The starting design was an 85-residue minibinder against a PPM-type phosphatase domain-containing protein from Alphaproteobacteria.

Target sequence, possibly one domain of the protein: MIVGGARRALGGETWCGDAWGWRRVGAVDRIALVDGLGHGREAAAAADAALAAFATVDDGDPEQILRRMDEAARTTRGAAVVVACIEPAMRRLVVAGVGNVRAVLFGRRRVHIESVPGIVGTGIRAPRPLVLDWSDRDLLVMWTDGVATGLDIDRSLLRLKHEPDAVARQLLADYATGTDDAAVVCALLTGASP

Starting binder: SIEENIKEQLESFKKYFDIKLKVEEKDDKIIVKLKLKTKDSKDTKKIYKLQPIIDKEVLKNKGEQSYKLKNEEGKDEFGFEPDII

Predicted complex (target, then binder):
């Protein structure tokens, strides 16, 4: 995959409570997008704790990863989280979310990925992941609730999907509400390994 | 300072990693040398070495660009967006 993202702290605060990370272990790519509850330093600390646990997982699916993140965030305010695993050999996307973090797969048609209610860090019941097939150059987009729920990608932005950082910045500029921390992550799903 | 901000962001990572951090300034660039070594556990030990080079002009426009720290060595990659001011 080619991944990029953009985020903005509420009201020009130094610390953003929305954070994201990615991993590649062998042929599997993984992404996490985390919305720490509230704003400021405490929200950022919740997001950082979840991402620190995400950074330790080598071979888990999103259900297992969410359990690890839940354990790590127990001493924090908690977070909403989506985790995606991208498996190029099978062209398989495995994804799960808890709370108000959204995800859509933009391909031949768009597939909305539903999250379950909850707060990571509270002893969650980790959801069973959704399993999707993808085609080469499909775009996965994930965003936090500081971004409008009606987020969409027009044809001009789709021409830029090979630059997912630029797409994420433009989506954040167009759709951030200005009422909360906001983040957008874009991943271009590419076929066979090198 | 940039070093202090990175250390603060990485505080939660100390639970799982031994961390070495060095920040160098050269001309118009900031070189961040970061090494994350997984702590001894039942898990396989891994060492992530991250050496991002940050253009000082990019720091002035913190709302316009995203930064990624990547492991530039080994087969595995790890990246996240730092809270560098």
């Amino acid at each position: 995959m080619i991944v990029g993202g953009a985020r903005r702290a509420l009201g020009g605060e130094t610390w953003c409570g929305d954070a994201w990370g990615w991993r590649r272990v062998g042929a599997v790519d993984r992404i996490a997008l985390v919305d720490g509850l509230g704003h400021g330093r405490e929200a950022a600390a919740a997001a950082d704790a979840a991402l620190a646990a995400f950074a330790t997982v080598d071979d888990g699916d999103p259900e297992q990863i969410l359990r690890r993140m839940d354990e790590a965030a127990r001493t924090t305010r908690g977070a909403a989280v989506v985790v995606a695993c991208i498996e190029p050999a099978m062209r398989r996307l495995v994804v799960a979310g808890v709370g108000n973090v959204r995800a859509v797969l933009f391909g031949r048609r768009r597939v909305h990925i539903e999250s379950v209610p909850g707060i990571v860090g509270t002893g969650i019941r980790a959801p069973r992941p959704l399993v999707l097939d993808w085609s080469d150059r499909d775009l996965l987009v994930m965003w936090t609730d500081g971004v409008a729920t009606g987020l969409d990608i027009d044809r001009s932005l789709l021409r830029l999907k090979h630059e997912p950082d630029a797409v994420a910045r433009q989506l954040l500029a167009d759709y951030a509400t200005g009422t909360d921390d906001a983040a957008v992550v874009c991943a271009l799903l590419t076929g066979a390994s090198p | 300072s940039i070093e202090e901000n990175i250390k603060e962001q990485l505080e939660s990572f100390k639970k799982y990693f031994d961390i070495k951090l060095k920040v160098e300034e050269k001309d118009d660039k900031i070189i961040v040398k970061l090494k994350l070594k997984t702590k001894d556990s039942k898990d396989t030990k891994k060492i992530y070495k991250l050496q991002p080079i940050i253009d000082k002009e990019v720091l002035k426009n913190k709302g316009e660009q995203s930064y990624k720290l990547k492991n530039e060595e080994g087969k595995d990659e790890f990246g996240f967006e730092p809270d560098i001011i």

The binder's first helix and the residues after it laid Ser12, Phe13, Tyr16 and Phe17 along an alanine-rich target helix, from Asp48 to Thr56. Its fifth strand paired with a target strand, Glu77 and Gly79 making backbone hydrogen bonds to the target's Arg24 and Trp22. The binder's tail continued past target Trp20, Arg7, Trp15 and Thr14, and salt bridges joined binder Glu8 to target Arg41 and binder Lys46 to target Asp58.

All structures and outcomes here came from computation, not from experiment. Each design was made by editing the incumbent, the best binder up to that point.

## Design 1: positions 12 and 77

The first design changed serine 12 to leucine and glutamate 77 to isoleucine. Ser12 had rested against target Asp48 and Ala49, while Glu77 touched target Trp22 and formed a salt bridge with Arg24. Predicted affinity was far lower, and the starting design stayed. No reliable pose emerged. Leucine may have been too bulky where the helices met, but this design alone could not separate that from the loss of glutamate's charge.

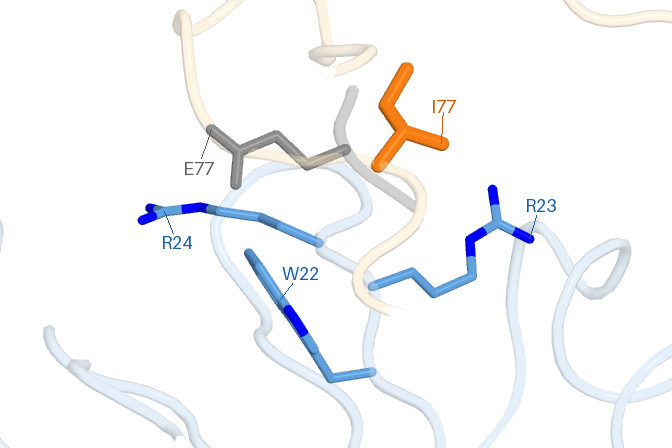
Glutamate 77 to isoleucine, with the old side chain gray, the new one orange, and target Trp22, Arg23 and Arg24 blue. The close-ups each come from a single predicted structure, whose polar contacts are dashed; a bond that most other predictions lack is treated as absent in the text.

## Design 2: position 83

In the tail, the edit was aspartate 83 to asparagine. The aspartate had lain against target Trp15 and paired with the charge of Arg7. This was predicted to improve binding, and the design became the incumbent. Asn83 kept the Trp15 contact without the salt bridge. Binder Glu81 had also been paired with Arg7, so a second acid may have added little, while a neutral amide would cost less to withdraw from water.

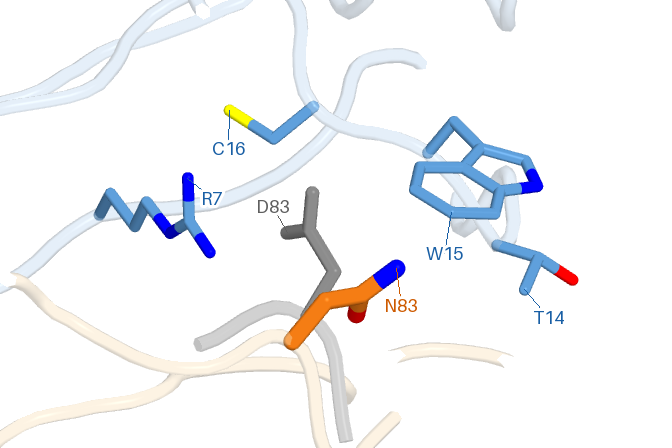
Aspartate 83 to asparagine, beside target Arg7, Thr14, Trp15 and Cys16.

## Design 3: positions 12 and 50

Serine 12 to aspartate came with leucine 50 to isoleucine. In the incumbent, Ser12 touched target Ala49, and Leu50, in the third strand, had no lasting target contact. The design scored far below the incumbent and could not be placed with confidence. A carboxylate close to target Asp48 may have been repelled, though the strand edit could also have disturbed the binder's fold.

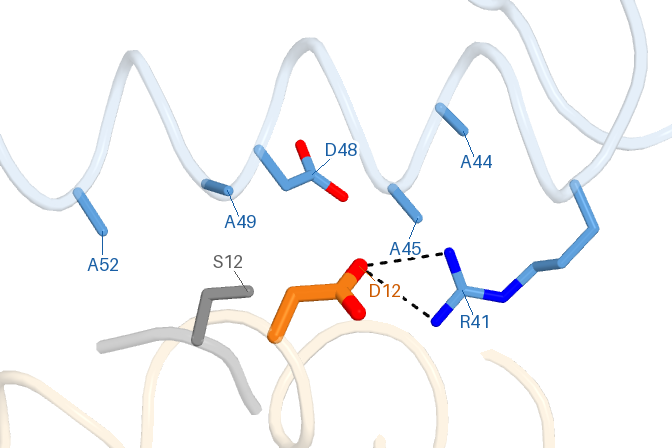
Serine 12 to aspartate, near target Ala45, Asp48 and Ala49.

## Design 4: positions 12 and 13

Two helix neighbours changed together, serine 12 to valine and phenylalanine 13 to tryptophan. Ser12 had met target Ala49, and Phe13 had covered target Leu51 and Ala52. The result was expected to be a weaker binder and was dropped. Both new residues kept those contacts and reached target Asp48, with Val12 also meeting Ala45. The added bulk may have spoiled the close fit between the helices despite touching more of the surface.

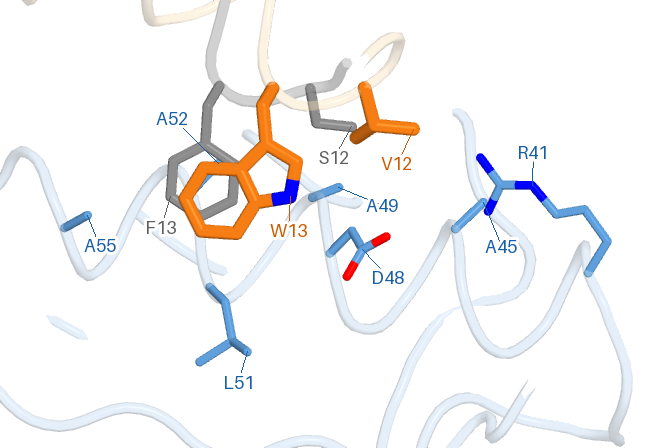
Serine 12 to valine and phenylalanine 13 to tryptophan, with target Ala45, Asp48, Ala49, Leu51 and Ala52.

## Design 5: positions 5 and 80

This design combined asparagine 5 to glutamine with phenylalanine 80 to isoleucine. Asn5, in the first helix, had grazed target Thr14 and Trp15, and Phe80, in the fifth strand, had brushed target Trp20 and Gly21. Predicted affinity was lower, so neither edit was kept. The new residues were just as peripheral, and binder Pro82 and Asn83 even gained hydrogen bonds, so the contacts did not explain the decline.

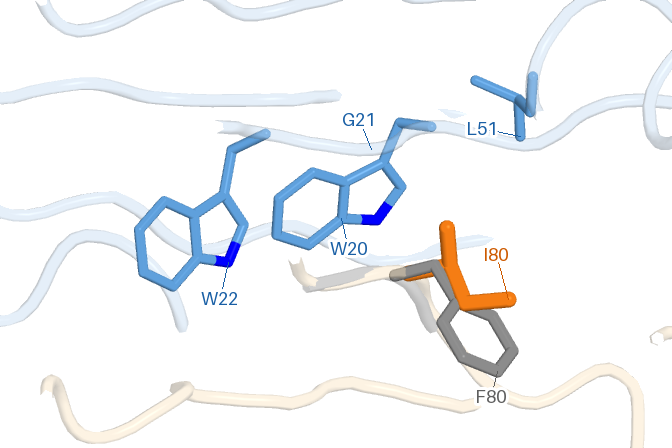
Phenylalanine 80 to isoleucine, near target Trp20, Gly21, Trp22 and Leu51.

## Design 6: positions 48 and 78

The edits were tyrosine 48 to glutamine and phenylalanine 78 to tyrosine, both in strands. Tyr48 had hydrogen-bonded to target Arg23, and Phe78 had sat against that arginine and target Ala55. The pair was predicted to impair binding severely and was discarded, with no dependable pose. Glutamine may have fallen short of Arg23, or the added hydroxyl at position 78 may have lacked room.

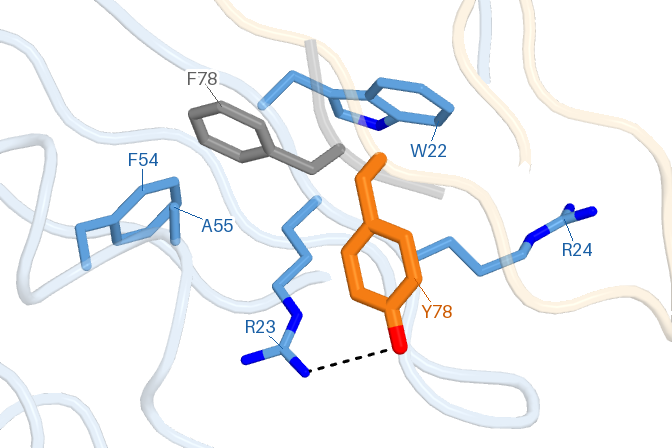
Phenylalanine 78 to tyrosine, with target Arg23, Phe54 and Ala55.

## Design 7: position 78

A single edit, phenylalanine 78 to tryptophan, enlarged the ring lying against target Arg23 and Ala55. It scored below the incumbent. Trp78 held both contacts and binder Ile85 gained one with target Thr14, but binder Tyr48 lost its hydrogen bond to Arg23 and binder Asp76 left target Val25. The larger ring probably displaced its neighbours from a site better sized for phenylalanine.

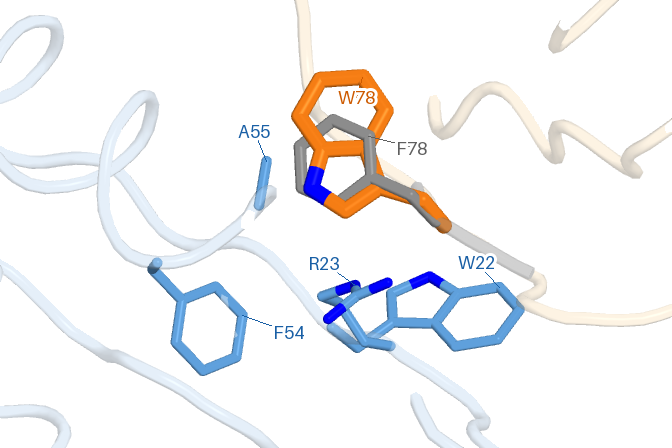
Phenylalanine 78 to tryptophan, among target Trp22, Arg23, Phe54 and Ala55.

## Design 8: positions 65 and 76

Two loop residues changed, glutamine 65 to methionine and aspartate 76 to glutamate. Gln65 had only skimmed target Gly5, while Asp76 leaned on target Val25. Predicted affinity was much lower, and the incumbent stood. Without a trustworthy pose the cause remained open, though a longer side chain at position 76 might have unsettled the loop entering the paired strand.

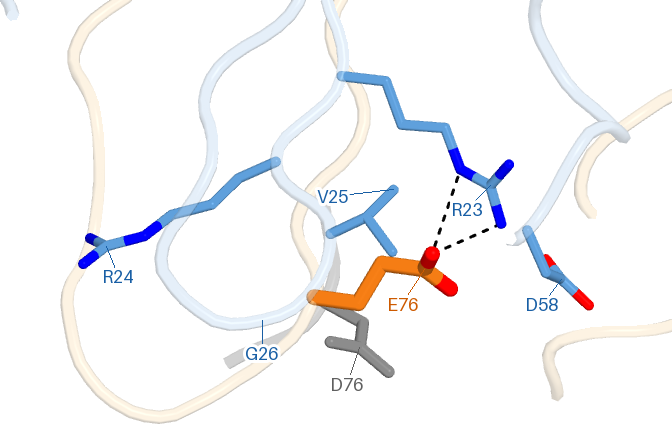
Aspartate 76 to glutamate, near target Arg23, Arg24, Val25 and Asp58.

## Design 9: positions 46 and 78

Lysine 46 to tyrosine was paired with phenylalanine 78 to valine. Lys46, in the third strand, had formed a salt bridge with target Asp58 while lying near the like charge of Arg23, and Phe78 had contacted target Arg23 and Ala55. The design was expected to be a far weaker binder and was set aside. Tyr46 hydrogen-bonded to Arg23 and packed against it, but the salt bridge and binder Tyr48's bond to Arg23 were gone. Val78 touched the same residues as phenylalanine, probably filling the space less well. Either edit could have been responsible.

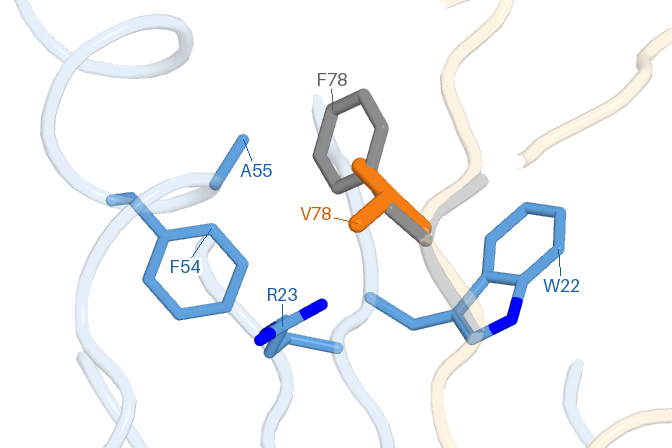
Phenylalanine 78 to valine, beside target Arg23, Phe54 and Ala55.

## Design 10: position 8

Glutamate 8 to lysine reversed a charge in the first helix, where the glutamate had touched target Trp15 and formed a salt bridge with Arg41. Predicted affinity was essentially unchanged, and the incumbent was retained. Lys8 lay against both residues and hydrogen-bonded to Arg41 through its backbone, while binder Asn5 settled onto Trp15. Either the salt bridge was worth little or these contacts made up for it.

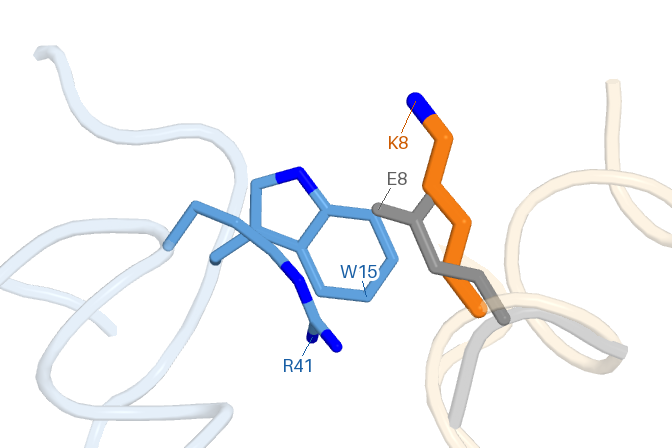
Glutamate 8 to lysine, with target Trp15 and Arg41.

## Design 11: positions 8 and 68

Next came glutamate 8 to serine with lysine 68 to tyrosine. Glu8 had engaged target Trp15 and Arg41, whereas the loop residue Lys68 had no persistent partner in this incumbent. The edits were predicted to impair binding and were not adopted. Ser8 kept the Trp15 contact and hydrogen-bonded to Arg41, Tyr68 met target Trp20 and Trp22, and binder Lys70 also reached Trp22. Since position 8 had already tolerated losing its acid, tyrosine was a plausible but unproven cause.

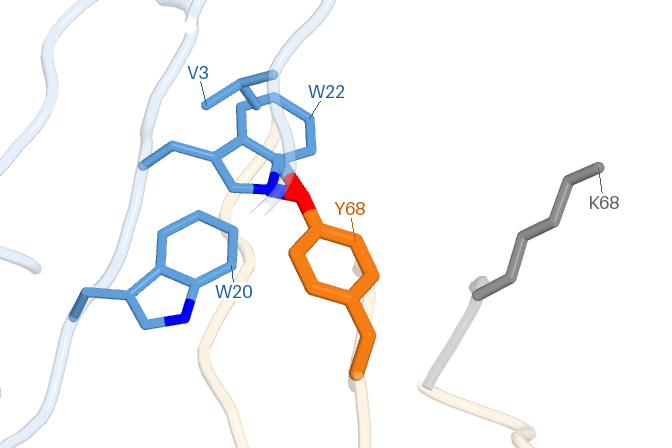
Lysine 68 to tyrosine near target Val3, Trp20 and Trp22, with the old binder laid onto the new pose.

## Design 12: position 76

Aspartate 76 to serine shortened and neutralised the loop residue resting on target Val25. The design scored below the incumbent. Ser76 made no stable target contact, although elsewhere binder Gln65 and Tyr67 gained hydrogen bonds to target Arg7 and Gly5. Aspartate may have helped hold this loop in place, with the new bonds reflecting a shifted binder.

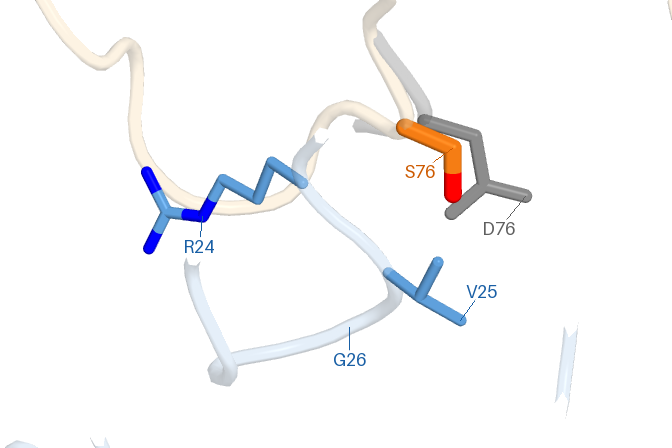
Aspartate 76 to serine, beside target Arg24, Val25 and Gly26.

## Design 13: positions 72 and 77

Two acids were replaced, glutamate 72 to threonine and glutamate 77 to isoleucine. Glu72 sat in a loop without a regular target contact, and in this incumbent Glu77 held target Arg24 only through the backbone. Predicted affinity was higher, and both edits were carried forward.

Ile77 kept the backbone bond and added packing against Arg24, binder Pro82 gained a hydrogen bond to target Arg7, and Thr72 stayed out of contact. Isoleucine favours strands and could cover the arginine's aliphatic stem, though its contribution was not isolated. Its presence here also pointed to Leu12 as the likelier problem in design 1.

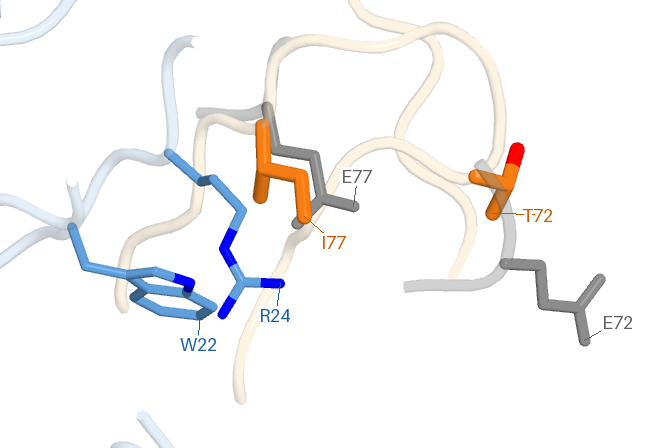
Glutamate 77 to isoleucine and glutamate 72 to threonine, with target Trp22 and Arg24.

## Design 14: positions 31 and 52

Isoleucine 31 to valine and proline 52 to leucine altered the second and third strands, at sites with no sustained target contact. The design was expected to be a stronger binder and became the incumbent. Neither new residue engaged the target, but binder Tyr48 gained a hydrogen bond to the backbone of target Ala55. Proline lacks the amide hydrogen used in strand pairing, so replacing it may have steadied the strand carrying Tyr48, although Val31 could also have contributed.

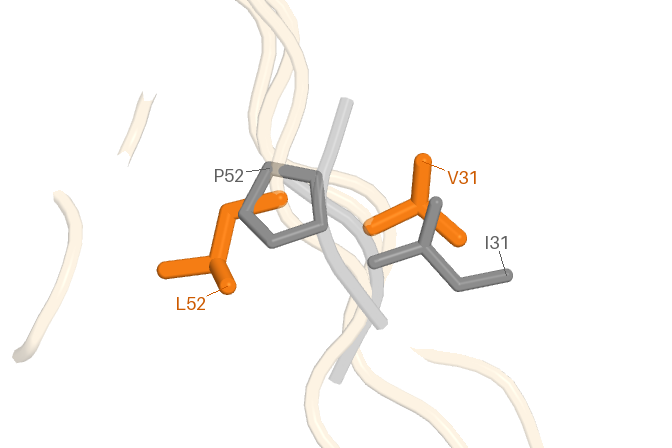
Isoleucine 31 to valine and proline 52 to leucine, with no target residue near enough to draw.

## Design 15: positions 17 and 68

This design joined phenylalanine 17 to asparagine with lysine 68 to glutamine. Phe17, in the first strand, had covered target Ala55 and Thr56. Lys68 by now lay against target Trp20 and Trp22, hydrogen-bonded to the Val3 backbone and formed a salt bridge with Asp165. The design scored far below the incumbent, and its placement was uncertain. Losing either the hydrophobic ring or the long, charged lysine could have accounted for that.

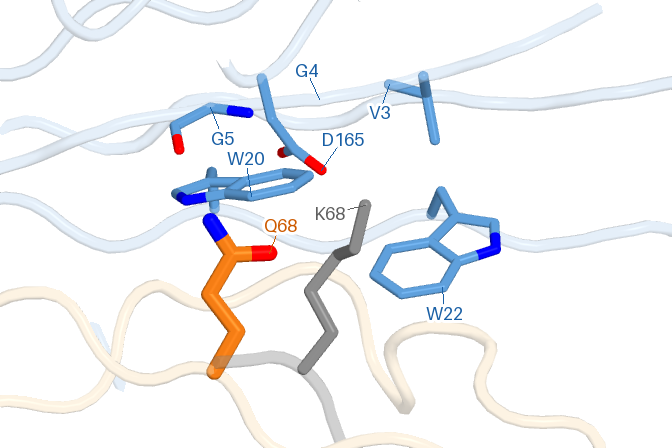
Lysine 68 to glutamine, laid onto the earlier design's pose near target Val3, Trp20, Trp22 and Asp165.

## Design 16: positions 17 and 76

Phenylalanine 17 to tyrosine accompanied aspartate 76 to asparagine. Phe17 had rested on target Ala55 and Thr56, and Asp76 now sat near the like charge of target Asp58. Together they were predicted to impair binding greatly, and neither was kept. No credible pose was found. Any relief of repulsion was apparently outweighed, perhaps by a poorly accommodated hydroxyl or by loss of the aspartate's role in its loop.

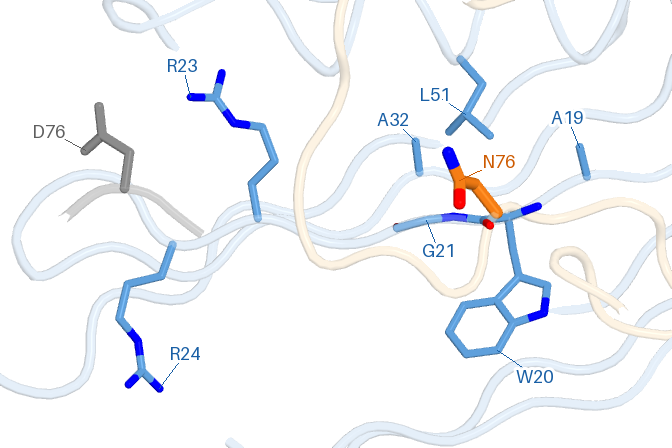
Aspartate 76 to asparagine, laid onto the earlier design's pose, with target Trp20, Arg23 and Arg24.

## Design 17: position 54

Isoleucine 54 to leucine moved a side-chain branch in the third strand, at a site with no steady hold on the target. Predicted affinity was far lower, and the incumbent remained. There was no reliable pose and thus no contact to explain the drop. Isoleucine's shape and preference for strands may have mattered to the binder's own fold.

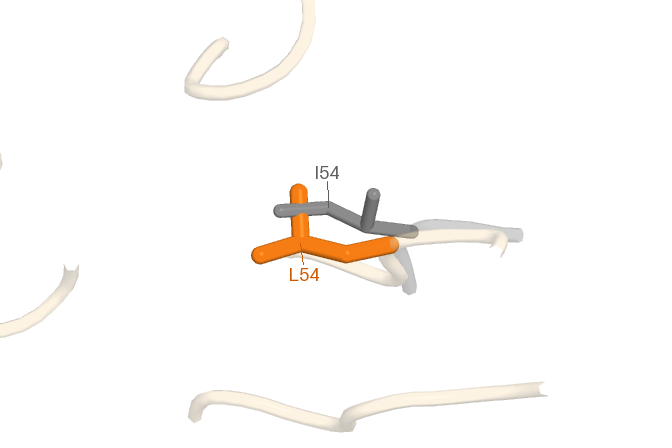
Isoleucine 54 to leucine, laid onto the earlier design's pose, with no target residue near enough to draw.

## The resulting binder and what the target favoured

Design 14 was the best overall and scored far above the start, with a confidently predicted interface. It carried isoleucine 31 to valine, proline 52 to leucine, glutamate 72 to threonine, glutamate 77 to isoleucine and aspartate 83 to asparagine.

Final binder: SIEENIKEQLESFKKYFDIKLKVEEKDDKIVVKLKLKTKDSKDTKKIYKLQLIIDKEVLKNKGEQSYKLKNTEGKDIFGFEPNII

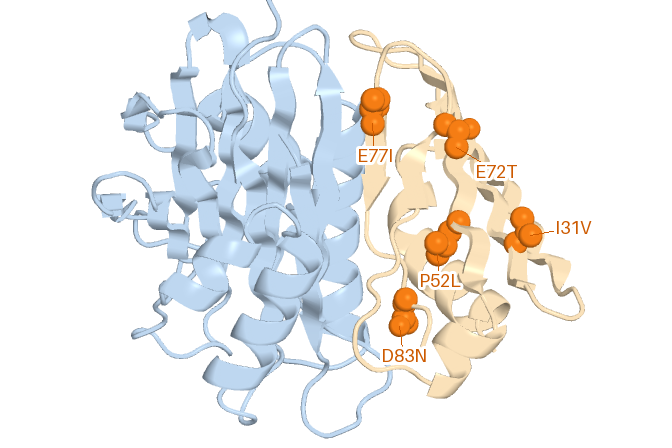
The final complex, with the target pale blue, the binder pale orange and side chains that differ from the start as orange spheres.

The predictions favoured a binder that covered the target's alanine-rich helix with the rings of Phe13, Tyr16 and Phe17 and kept a small serine at position 12. Alongside, binder positions 77 and 79 paired with the target strand at Arg24 and Trp22, with isoleucine suiting position 77. Phenylalanine was the best residue tried at position 78, where it shared the region around target Arg23 and Ala55 with binder Tyr48.

Around this core, binder Lys46, Lys68 and Glu81 met opposite charges on target Asp58, Asp165 and Arg7, though none was edited alone. Other salt bridges appeared dispensable, since neutral asparagine was preferred at binder position 83 and position 8 tolerated charge reversal.

The predictions argued against larger or acidic residues at binder position 12 and against replacing Phe13, Phe17, Lys68 or Phe80, all on the evidence of paired edits. Single edits warned more directly against tryptophan at 78, serine at 76 and leucine at 54. Even away from the interface, the predictions seemed to favour a well-supported third strand, with Ile54 retained and leucine in place of proline at position 52.